A tryptophan sits on a loop in an otherwise mostly helical binding site, among aromatic and charged side chains. It belongs to our target, a TipAS antibiotic-recognition domain-containing protein from Lachnospiraceae.

Target sequence: MIRQIIYDDNFDLLAALEEHLRALEDQKTHVDALIALVTKSILTLKGETTMNDKEKFETFKEDIIRRHEEQYGAEVREKYGDEGIDEAHRKIRNMSESDYERFKDLSDEIRKCLEKAVRAGISCDSEEARRIVTLHKDWLCMTWKEYTKAAHQAVASTYISDERFRLYYDRNVSGCAEFLEKAIRCYTGAAE

Starting nanobody: QVQLQESGGGLVQAGGSLRLSCAASGSILSLDPMGWYRQAPGKQRELVAAISSGGGTRYANSVKGRFTISRDNAANTVYLQMNSLKPEDTAVYYCNVEQFFIGYPYIDYWGQGTQVTVSS

Predicted complex (target, then binder):
């Protein structure tokens, strides 16, 4: 394997190493910024400085990432891989306050559309179901490194098999998780 | 399931103060962030304030300097101190707590809401 790559195209190997170096440099930059933020938080707790609104929002995002990593990191890294989770962390760190609010609003819009569709008895192969699946794809892409139809189907399966997610979607209208899973399979799996 | 118990709403005159609290309980013990949203009749629900476990915050511009969010991590309880209340603050106030799954669907929980009415 390695010998073939080297003999076939040394330019491809160089490009791969350069990409890895850039990823490492980006990671170092993020760690340095985190150290600076934690340092200022320590000084703020000691009463030696104060944090402005921007710094408070950066602390907000880093706290969420840290707590997610502590509580669920092993679980999600096993399911989605380290690179996927690290990219999701990077995308969250780069969100403005308005980006973060849009992320929440889109999730809420999806849930409300599901509830309306299920109450109205709309079919999971309908145009409205396709619209909901498109909204859900757009929402996933705000944190996902790469979208694939297979990954979308895999996430949809967890909505009916994992009670945490099923109860979330079904909390106001029973059947929303099942509707979403069926709609996703319809619009991602029918061509396969 | 997460269950949210809100308290502290009511009727108050303009210039007055109220303190809201929301206790989270259930099968999920570590919620981050926690906060408050509000919805006035005919308007969209909007952020009021949110706080992370390490003290990071977000505030709506309309409440900065008047409202202070705080939390007790051990009790999974969030508080909103509302000072210098205005008639424009009249709304149903909802507790919101998140269980954020990076790389997975976003999950949040909402309370039933508590009415805050500020008379002029």
């Amino acid at each position: 394997m390695i010998r073939q790559i080297i003999y076939d195209d040394n330019f491809d190997l160089l490009a791969a190493l350069e990409e890895h170096l850039r990823a490492l440099e980006d990671q170092k930059t993020h760690v340095d910024a985190l150290i600076a933020l934690v340092t200022k938080s320590i000084l703020t707790l000691k009463g030696e400085t104060t944090m402005n609104d921007k710094e408070k929002f950066e602390t907000f995002k880093e706290d969420i990432i840290r707590r997610h990593e502590e509580q669920y990191g092993a679980e999600v890294r096993e399911k989605y891989g380290d690179e996927g989770i690290d990219e999701a962390h990077r995308k969250i760190r780069n969100m403005s306050e308005s980006d973060y609010e849009r992320f929440k609003d889109l999730s809420d819009e999806i849930r409300k559309c599901l509830e309306k569709a299920v109450r109205a008895g709309i079919s999971c192969d309908s145009e409205e179901a396709r619209r909901i699946v498109t909204l859900h794809k757009d929402w996933l892409c705000m944190t996902w490194k790469e979208y694939t139809k297979a990954a979308h189907q895999a996430v949809a399966s967890t909505y009916i098999s994992d009670e945490r997610f099923r109860l979330y979607y079904d909390r106001n209208v029973s059947g929303c998780a099942e509707f979403l899973e069926k709609a996703i399979r319809c619009y991602t799996g029918a061509a396969e | 399931q997460v269950q949210l118990q809100e308290s502290g709403g009511g009727l108050v005159q303009a210039g007055g103060s109220l303190r809201l609290s929301c206790a989270a309980s259930g099968s999920i013990l570590s919620l981050d962030p926690m906060g408050w949203y509000r919805q006035a009749p005919g308007k969209q629900r909007e952020l009021v304030a949110a706080i992370s476990s390490g003290g990071g915050t977000r505030y709506a511009n309309s409440v900065k300097g008047r409202f202070t969010i705080s939390r007790d991590n051990a009790a999974n309880t969030v508080y909103l101190q509302m000072n210098s209340l205005k008639p424009e603050d009249t709304a149903v106030y909802y507790c919101n707590v998140e269980q954020f799954f990076i790389g997975y669907p976003y999950i949040d929980y909402w309370g039933q809401g508590t009415q805050v009415t500020v008379s002029s």

All structures and binding outcomes here are computed, not measured. Numbering runs sequentially along each chain, without an antibody scheme.

In the starting model, the binder's CDR1 and CDR2 loops meet the helix carrying target Phe60, Asp63 and Arg67, while CDR3 reaches among target aromatics such as Tyr72, Tyr80 and Phe165. Each variant is built on the running best, initially this design.

## G54N and G103D

The variant carrying G54N and G103D is predicted to bind far less strongly than the running best. Originally, the backbone of CDR2 Gly54 hydrogen-bonds to target Asp63, and CDR3 Gly103 grazes target Tyr80 and Trp144, the loop tryptophan. The variant cannot be placed reliably. Asparagine may strain CDR2, or aspartate may be poorly solvated among aromatic rings, but the two effects cannot be separated.

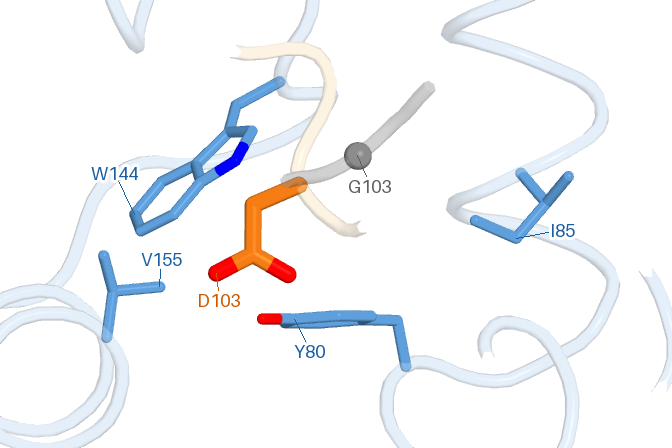
G103D laid onto the earlier pose near target Tyr80 and Trp144, with the old side chain gray, the new one orange and target residues blue. The close-ups each come from a single predicted structure, whose polar contacts are dashed; the description keeps to bonds found in a majority of the models.

## P33I

Should P33I be adopted, the target is expected to be held more weakly. Isoleucine at this CDR1 position rests against target Phe60 and Ile64, as proline does, but hydrogen bonds to target Lys56 and Lys104 disappear elsewhere. Proline's compact, rigid ring may help position the surrounding loops.

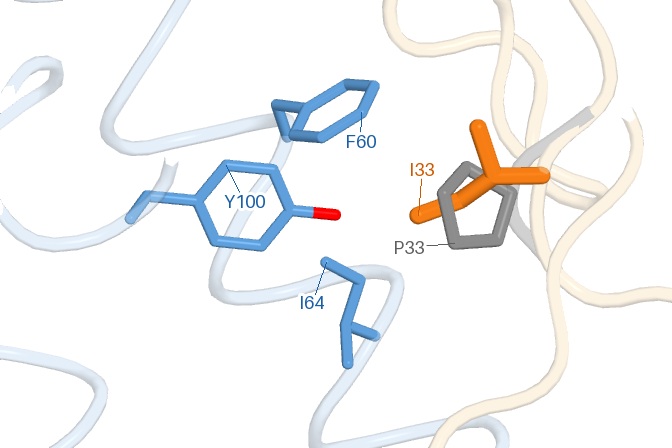
P33I beside target Phe60, Ile64 and Tyr100.

## P33W

P33W likely makes a far poorer binder than the running best. Proline's fit against target Phe60 and Ile64 gives way to an uncertain pose. Both larger hydrophobic replacements lose, suggesting that shape matters more here than added greasy surface.

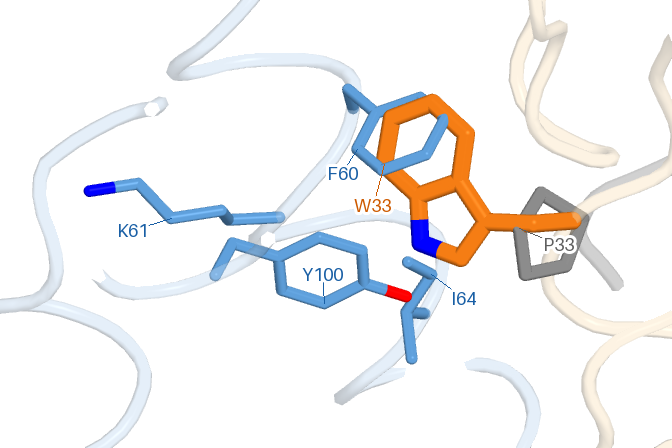
P33W laid onto the earlier pose near target Phe60, Lys61 and Ile64.

## G103F and Y106V

In the computation, G103F with Y106V is predicted to strengthen binding greatly. Where glycine offered almost nothing, the binder's new Phe103 nestles against target Tyr80, Ile85, Ala88, Thr143 and Trp144. Also in CDR3, Val106 still touches target Lys104, but gives up tyrosine's hydrogen bond to it and its contacts with target Phe103, Ser107 and Trp139.

Filling a largely hydrophobic pocket plausibly outweighs those losses, although neither substitution is tested alone. Both carry forward.

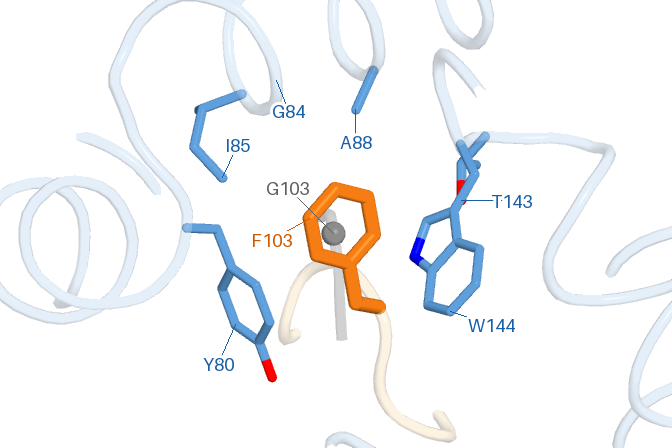
G103F among target Tyr80, Ile85, Ala88, Thr143 and Trp144.

## S52R

The modelled complex bearing S52R is far looser than with the running best. CDR2 Ser52 tucks against target Phe60 and hydrogen-bonds to Asp63. Arginine instead forms salt bridges with target Glu101, Asp105 and Asp108, in a shifted pose that takes binder Pro33 and Ala50 off Phe60. The new charge pairs apparently cannot repay the lost fit.

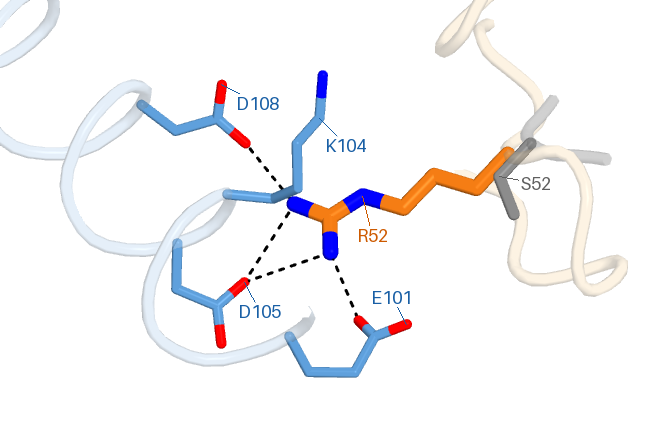
S52R near target Glu101, Asp105 and Asp108, with the old binder laid onto the new pose.

## I51L

On this prediction, I51L would make binding much weaker. CDR2 Ile51 only brushes target Phe60, and the leucine variant has no dependable pose. The contacts do not explain so large a loss, though isoleucine may support the loop from within.

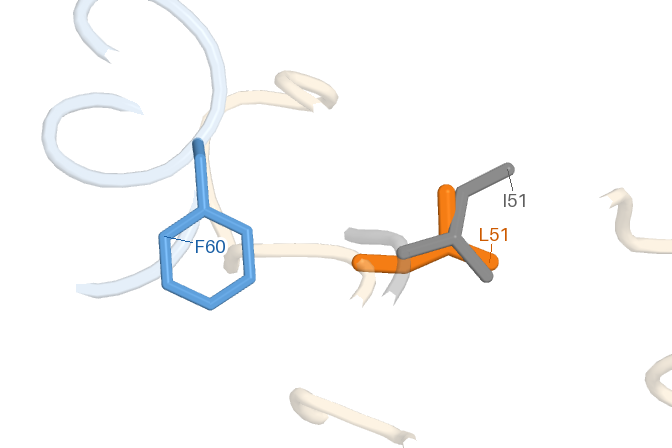
I51L laid onto the earlier pose near target Phe60.

## D32E

The D32E variant is predicted to bind about as strongly as the running best. CDR1 Asp32 lies against target Arg67, whereas the longer glutamate only skims Arg67 and Gln71. Binder Ser30 gains a backbone hydrogen bond to Arg67 while CDR3 loses some packing, so the changes may cancel. Aspartate stays.

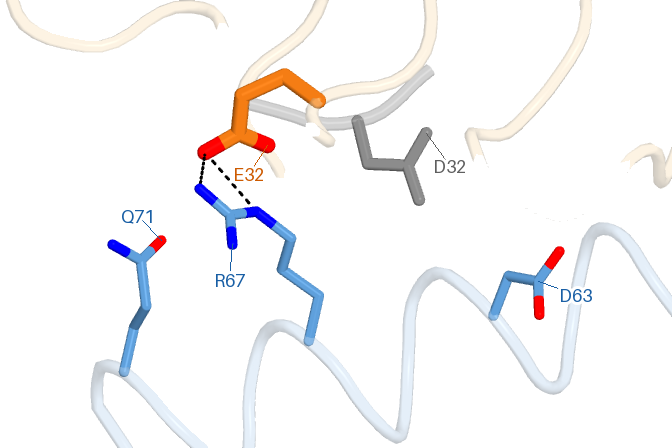
D32E beside target Asp63, Arg67 and Gln71.

## P105V and I107L

Should P105V and I107L be adopted, the predicted hold on the target weakens. In CDR3, Pro105 contacts target Tyr159, Tyr168 and Tyr169, while valine meets Trp139 and Tyr168. Binder position 107 moves from target Arg164 and Phe165 to Tyr168 and Arg171, and the pose shifts. Either substitution could be disturbing the loop's fit to this aromatic surface.

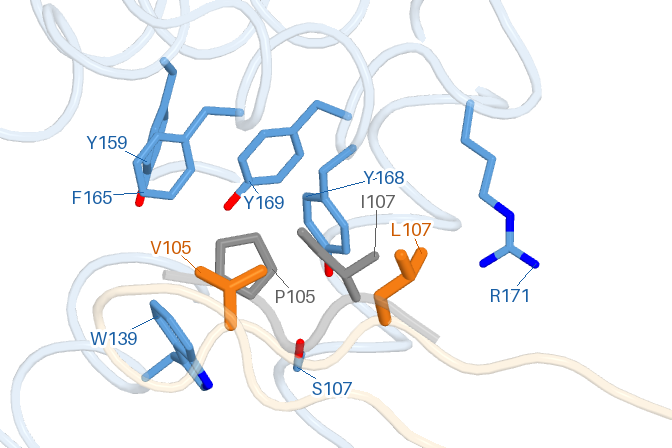
P105V and I107L among target Trp139, Tyr159, Phe165, Tyr168 and Arg171.

## G55R

G55R in the binder is predicted to be on par with the running best. Glycine at this CDR2 position hardly engages the target, and arginine only grazes target Leu45 and Asp63. Its charge finds no salt-bridge partner, which may explain the indifference. Glycine stays.

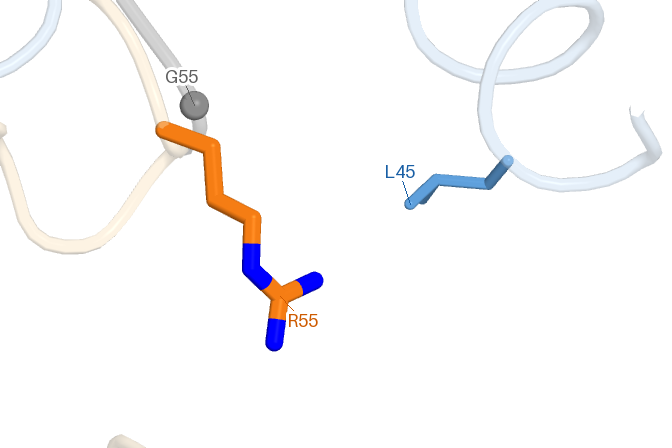
G55R near target Leu45.

## G56H

G56H is computed to weaken binding sharply. CDR2 Gly56 makes only glancing contacts, while histidine presses against target Thr59 and Asp63. Next door, however, binder Thr57 loses its backbone hydrogen bond to target Lys56. Having no side chain at binder position 56 may be what lets the two backbones meet.

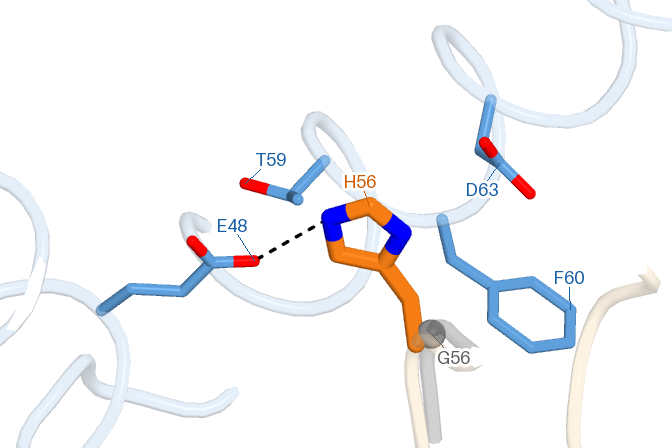
G56H near target Thr59 and Asp63, with the old binder laid onto the new pose.

## F101L

With F101L, the modelled complex is much looser than with the running best. CDR3 Phe101 lies against target Tyr72, Arg164 and Phe165. Leucine keeps both aromatic partners and adds target His68, but loses Arg164. A broad, flat ring probably suits these neighbours better than a branched chain.

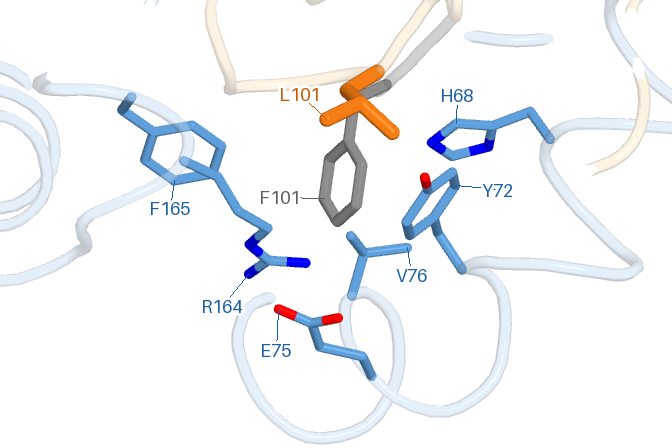
F101L among target His68, Tyr72, Arg164 and Phe165.

## R58Y

On this prediction, R58Y would make binding stronger. CDR2 Arg58 contacts target Phe57, Phe60 and Tyr100, but brings its positive charge near target Lys104. Tyrosine keeps those aromatic partners and adds target Glu97. A neutral ring plausibly fits the cluster while relieving repulsion, and R58Y joins the running best.

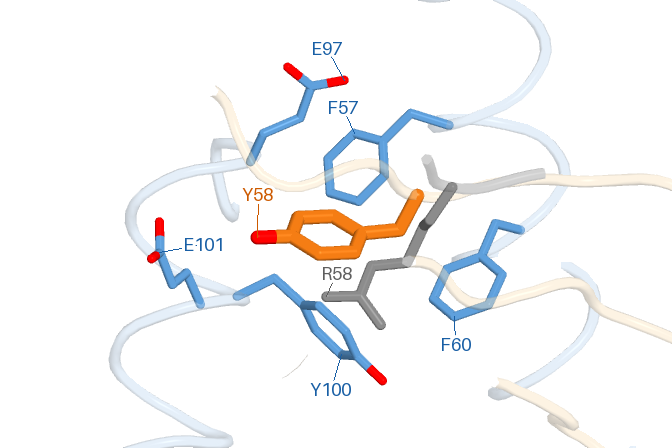
R58Y against target Phe57, Phe60, Glu97 and Tyr100.

## I102V and Y104H

The variant with I102V and Y104H is predicted to bind more strongly than the running best. CDR3 Val102 keeps the backbone hydrogen bond to target His68, trading contacts with target Ile85, Ala88, His89 and Ile92 for Val76. Binder His104 preserves tyrosine's hydrogen bond to target Tyr80 and adds one to Thr158, while still resting on Tyr159 and Phe165.

The smaller side chains may settle more comfortably, but the credit belongs to the pair. Both carry forward.

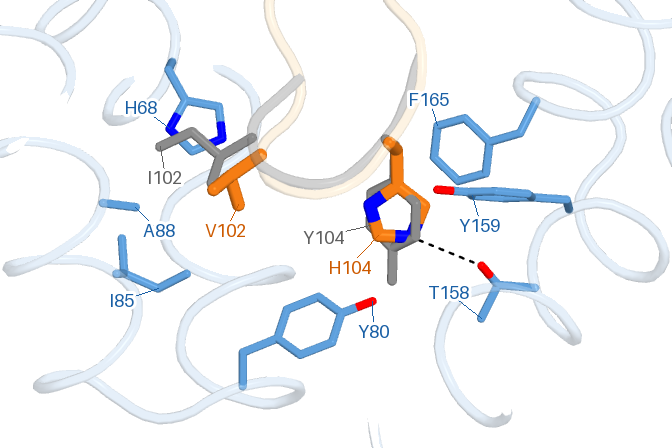
I102V and Y104H among target His68, Tyr80, Thr158, Tyr159 and Phe165.

## G56D and D108W

Should G56D and D108W be adopted, the target is expected to be held far more weakly. Binder Asp56 finds no stable partner. In CDR3, Trp108 leans on target Tyr168 and Arg171 but sacrifices aspartate's salt bridge to that arginine. The pose shifts, taking binder Pro33 and Ala50 off target Phe60. Either substitution could be responsible.

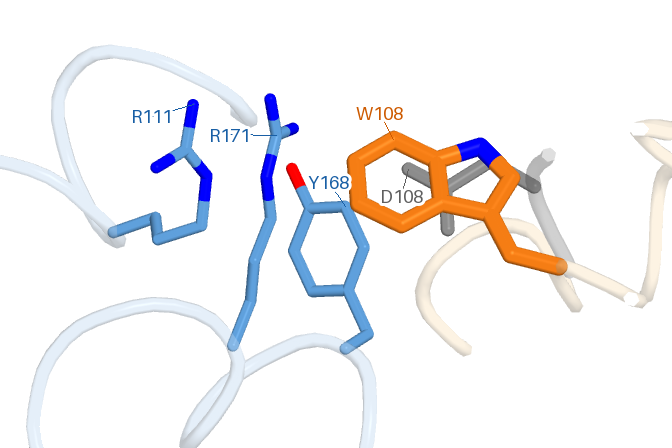
D108W near target Arg111, Tyr168 and Arg171.

## G56D and Y58W

G56D with Y58W likely makes a much poorer binder than the running best. In a shifted pose, binder Asp56 merely brushes target Thr59. Binder Trp58 leaves tyrosine's aromatic partners behind and only grazes target Lys56. The larger ring may not fit, or aspartate may be unwelcome near target Asp63.

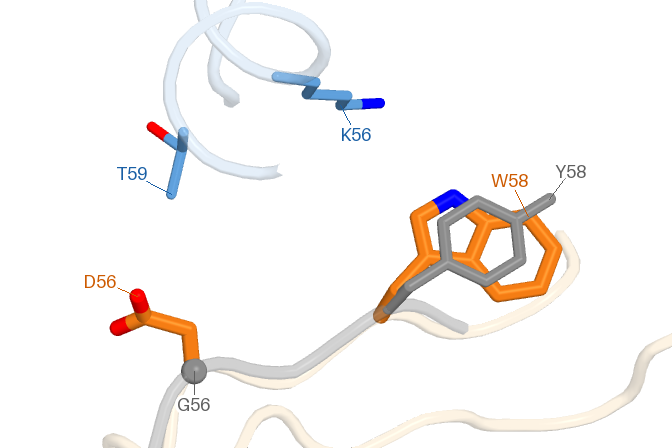
G56D and Y58W near target Lys56 and Thr59, with the old binder laid onto the new pose.

## S52T and G56Q

The computation predicts that S52T with G56Q weakens binding greatly. Binder Thr52 loses serine's hydrogen bond to target Asp63 and its contact with Phe60. Binder Gln56 reaches target Thr59, but the pose moves and binder Gly54 also loses its bond to Asp63. This stretch of CDR2 seems to have little room for extra bulk facing the helix.

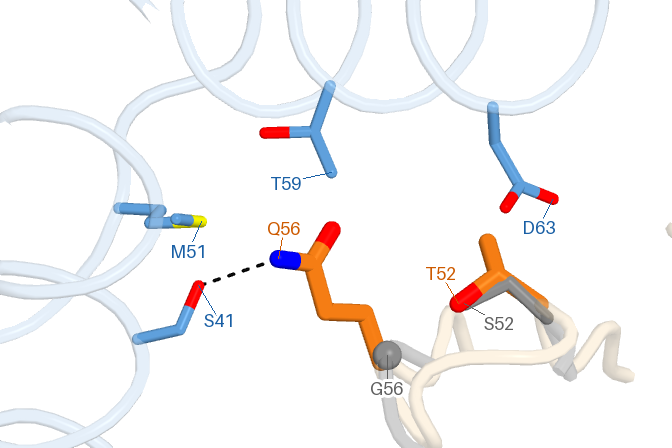
S52T and G56Q near target Thr59 and Asp63, with the old binder laid onto the new pose.

## What the target wants

The overall best design carries R58Y, I102V, G103F, Y104H and Y106V. It is predicted to bind far better than the start, with a confidently modelled interface.

Final sequence: QVQLQESGGGLVQAGGSLRLSCAASGSILSLDPMGWYRQAPGKQRELVAAISSGGGTYYANSVKGRFTISRDNAANTVYLQMNSLKPEDTAVYYCNVEQFFVFHPVIDYWGQGTQVTVSS

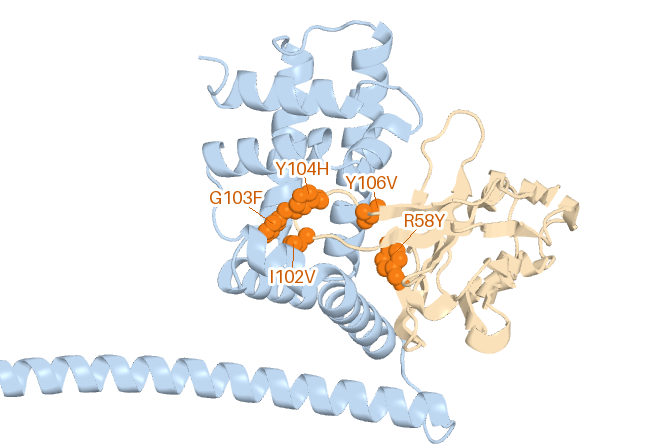
The final complex, with the target pale blue, the binder pale orange and side chains that differ from the start as orange spheres.

In CDR3, the predictions favor aromatic packing: binder Phe101 against target Tyr72, Arg164 and Phe165, and binder Phe103 beside target Tyr80 and Trp144. Around these rings, they favor compact valines at 102 and 106, a hydrogen-bonding histidine at 104, retained Pro105 and Ile107, and Asp108 paired with target Arg171. Apart from Phe101, these preferences rest on paired substitutions.

At the helix bearing target Phe60 and Asp63, the predictions favor a close approach through binder Pro33, Ser52, Gly54 and Gly56, with Ile51 preserved and a neutral tyrosine at 58. Binder positions 32 and 55 tolerate the changes tried. What to avoid is added bulk at 33, 52 and 56, where every variant with a larger side chain is predicted to bind more weakly, even when it makes new contacts.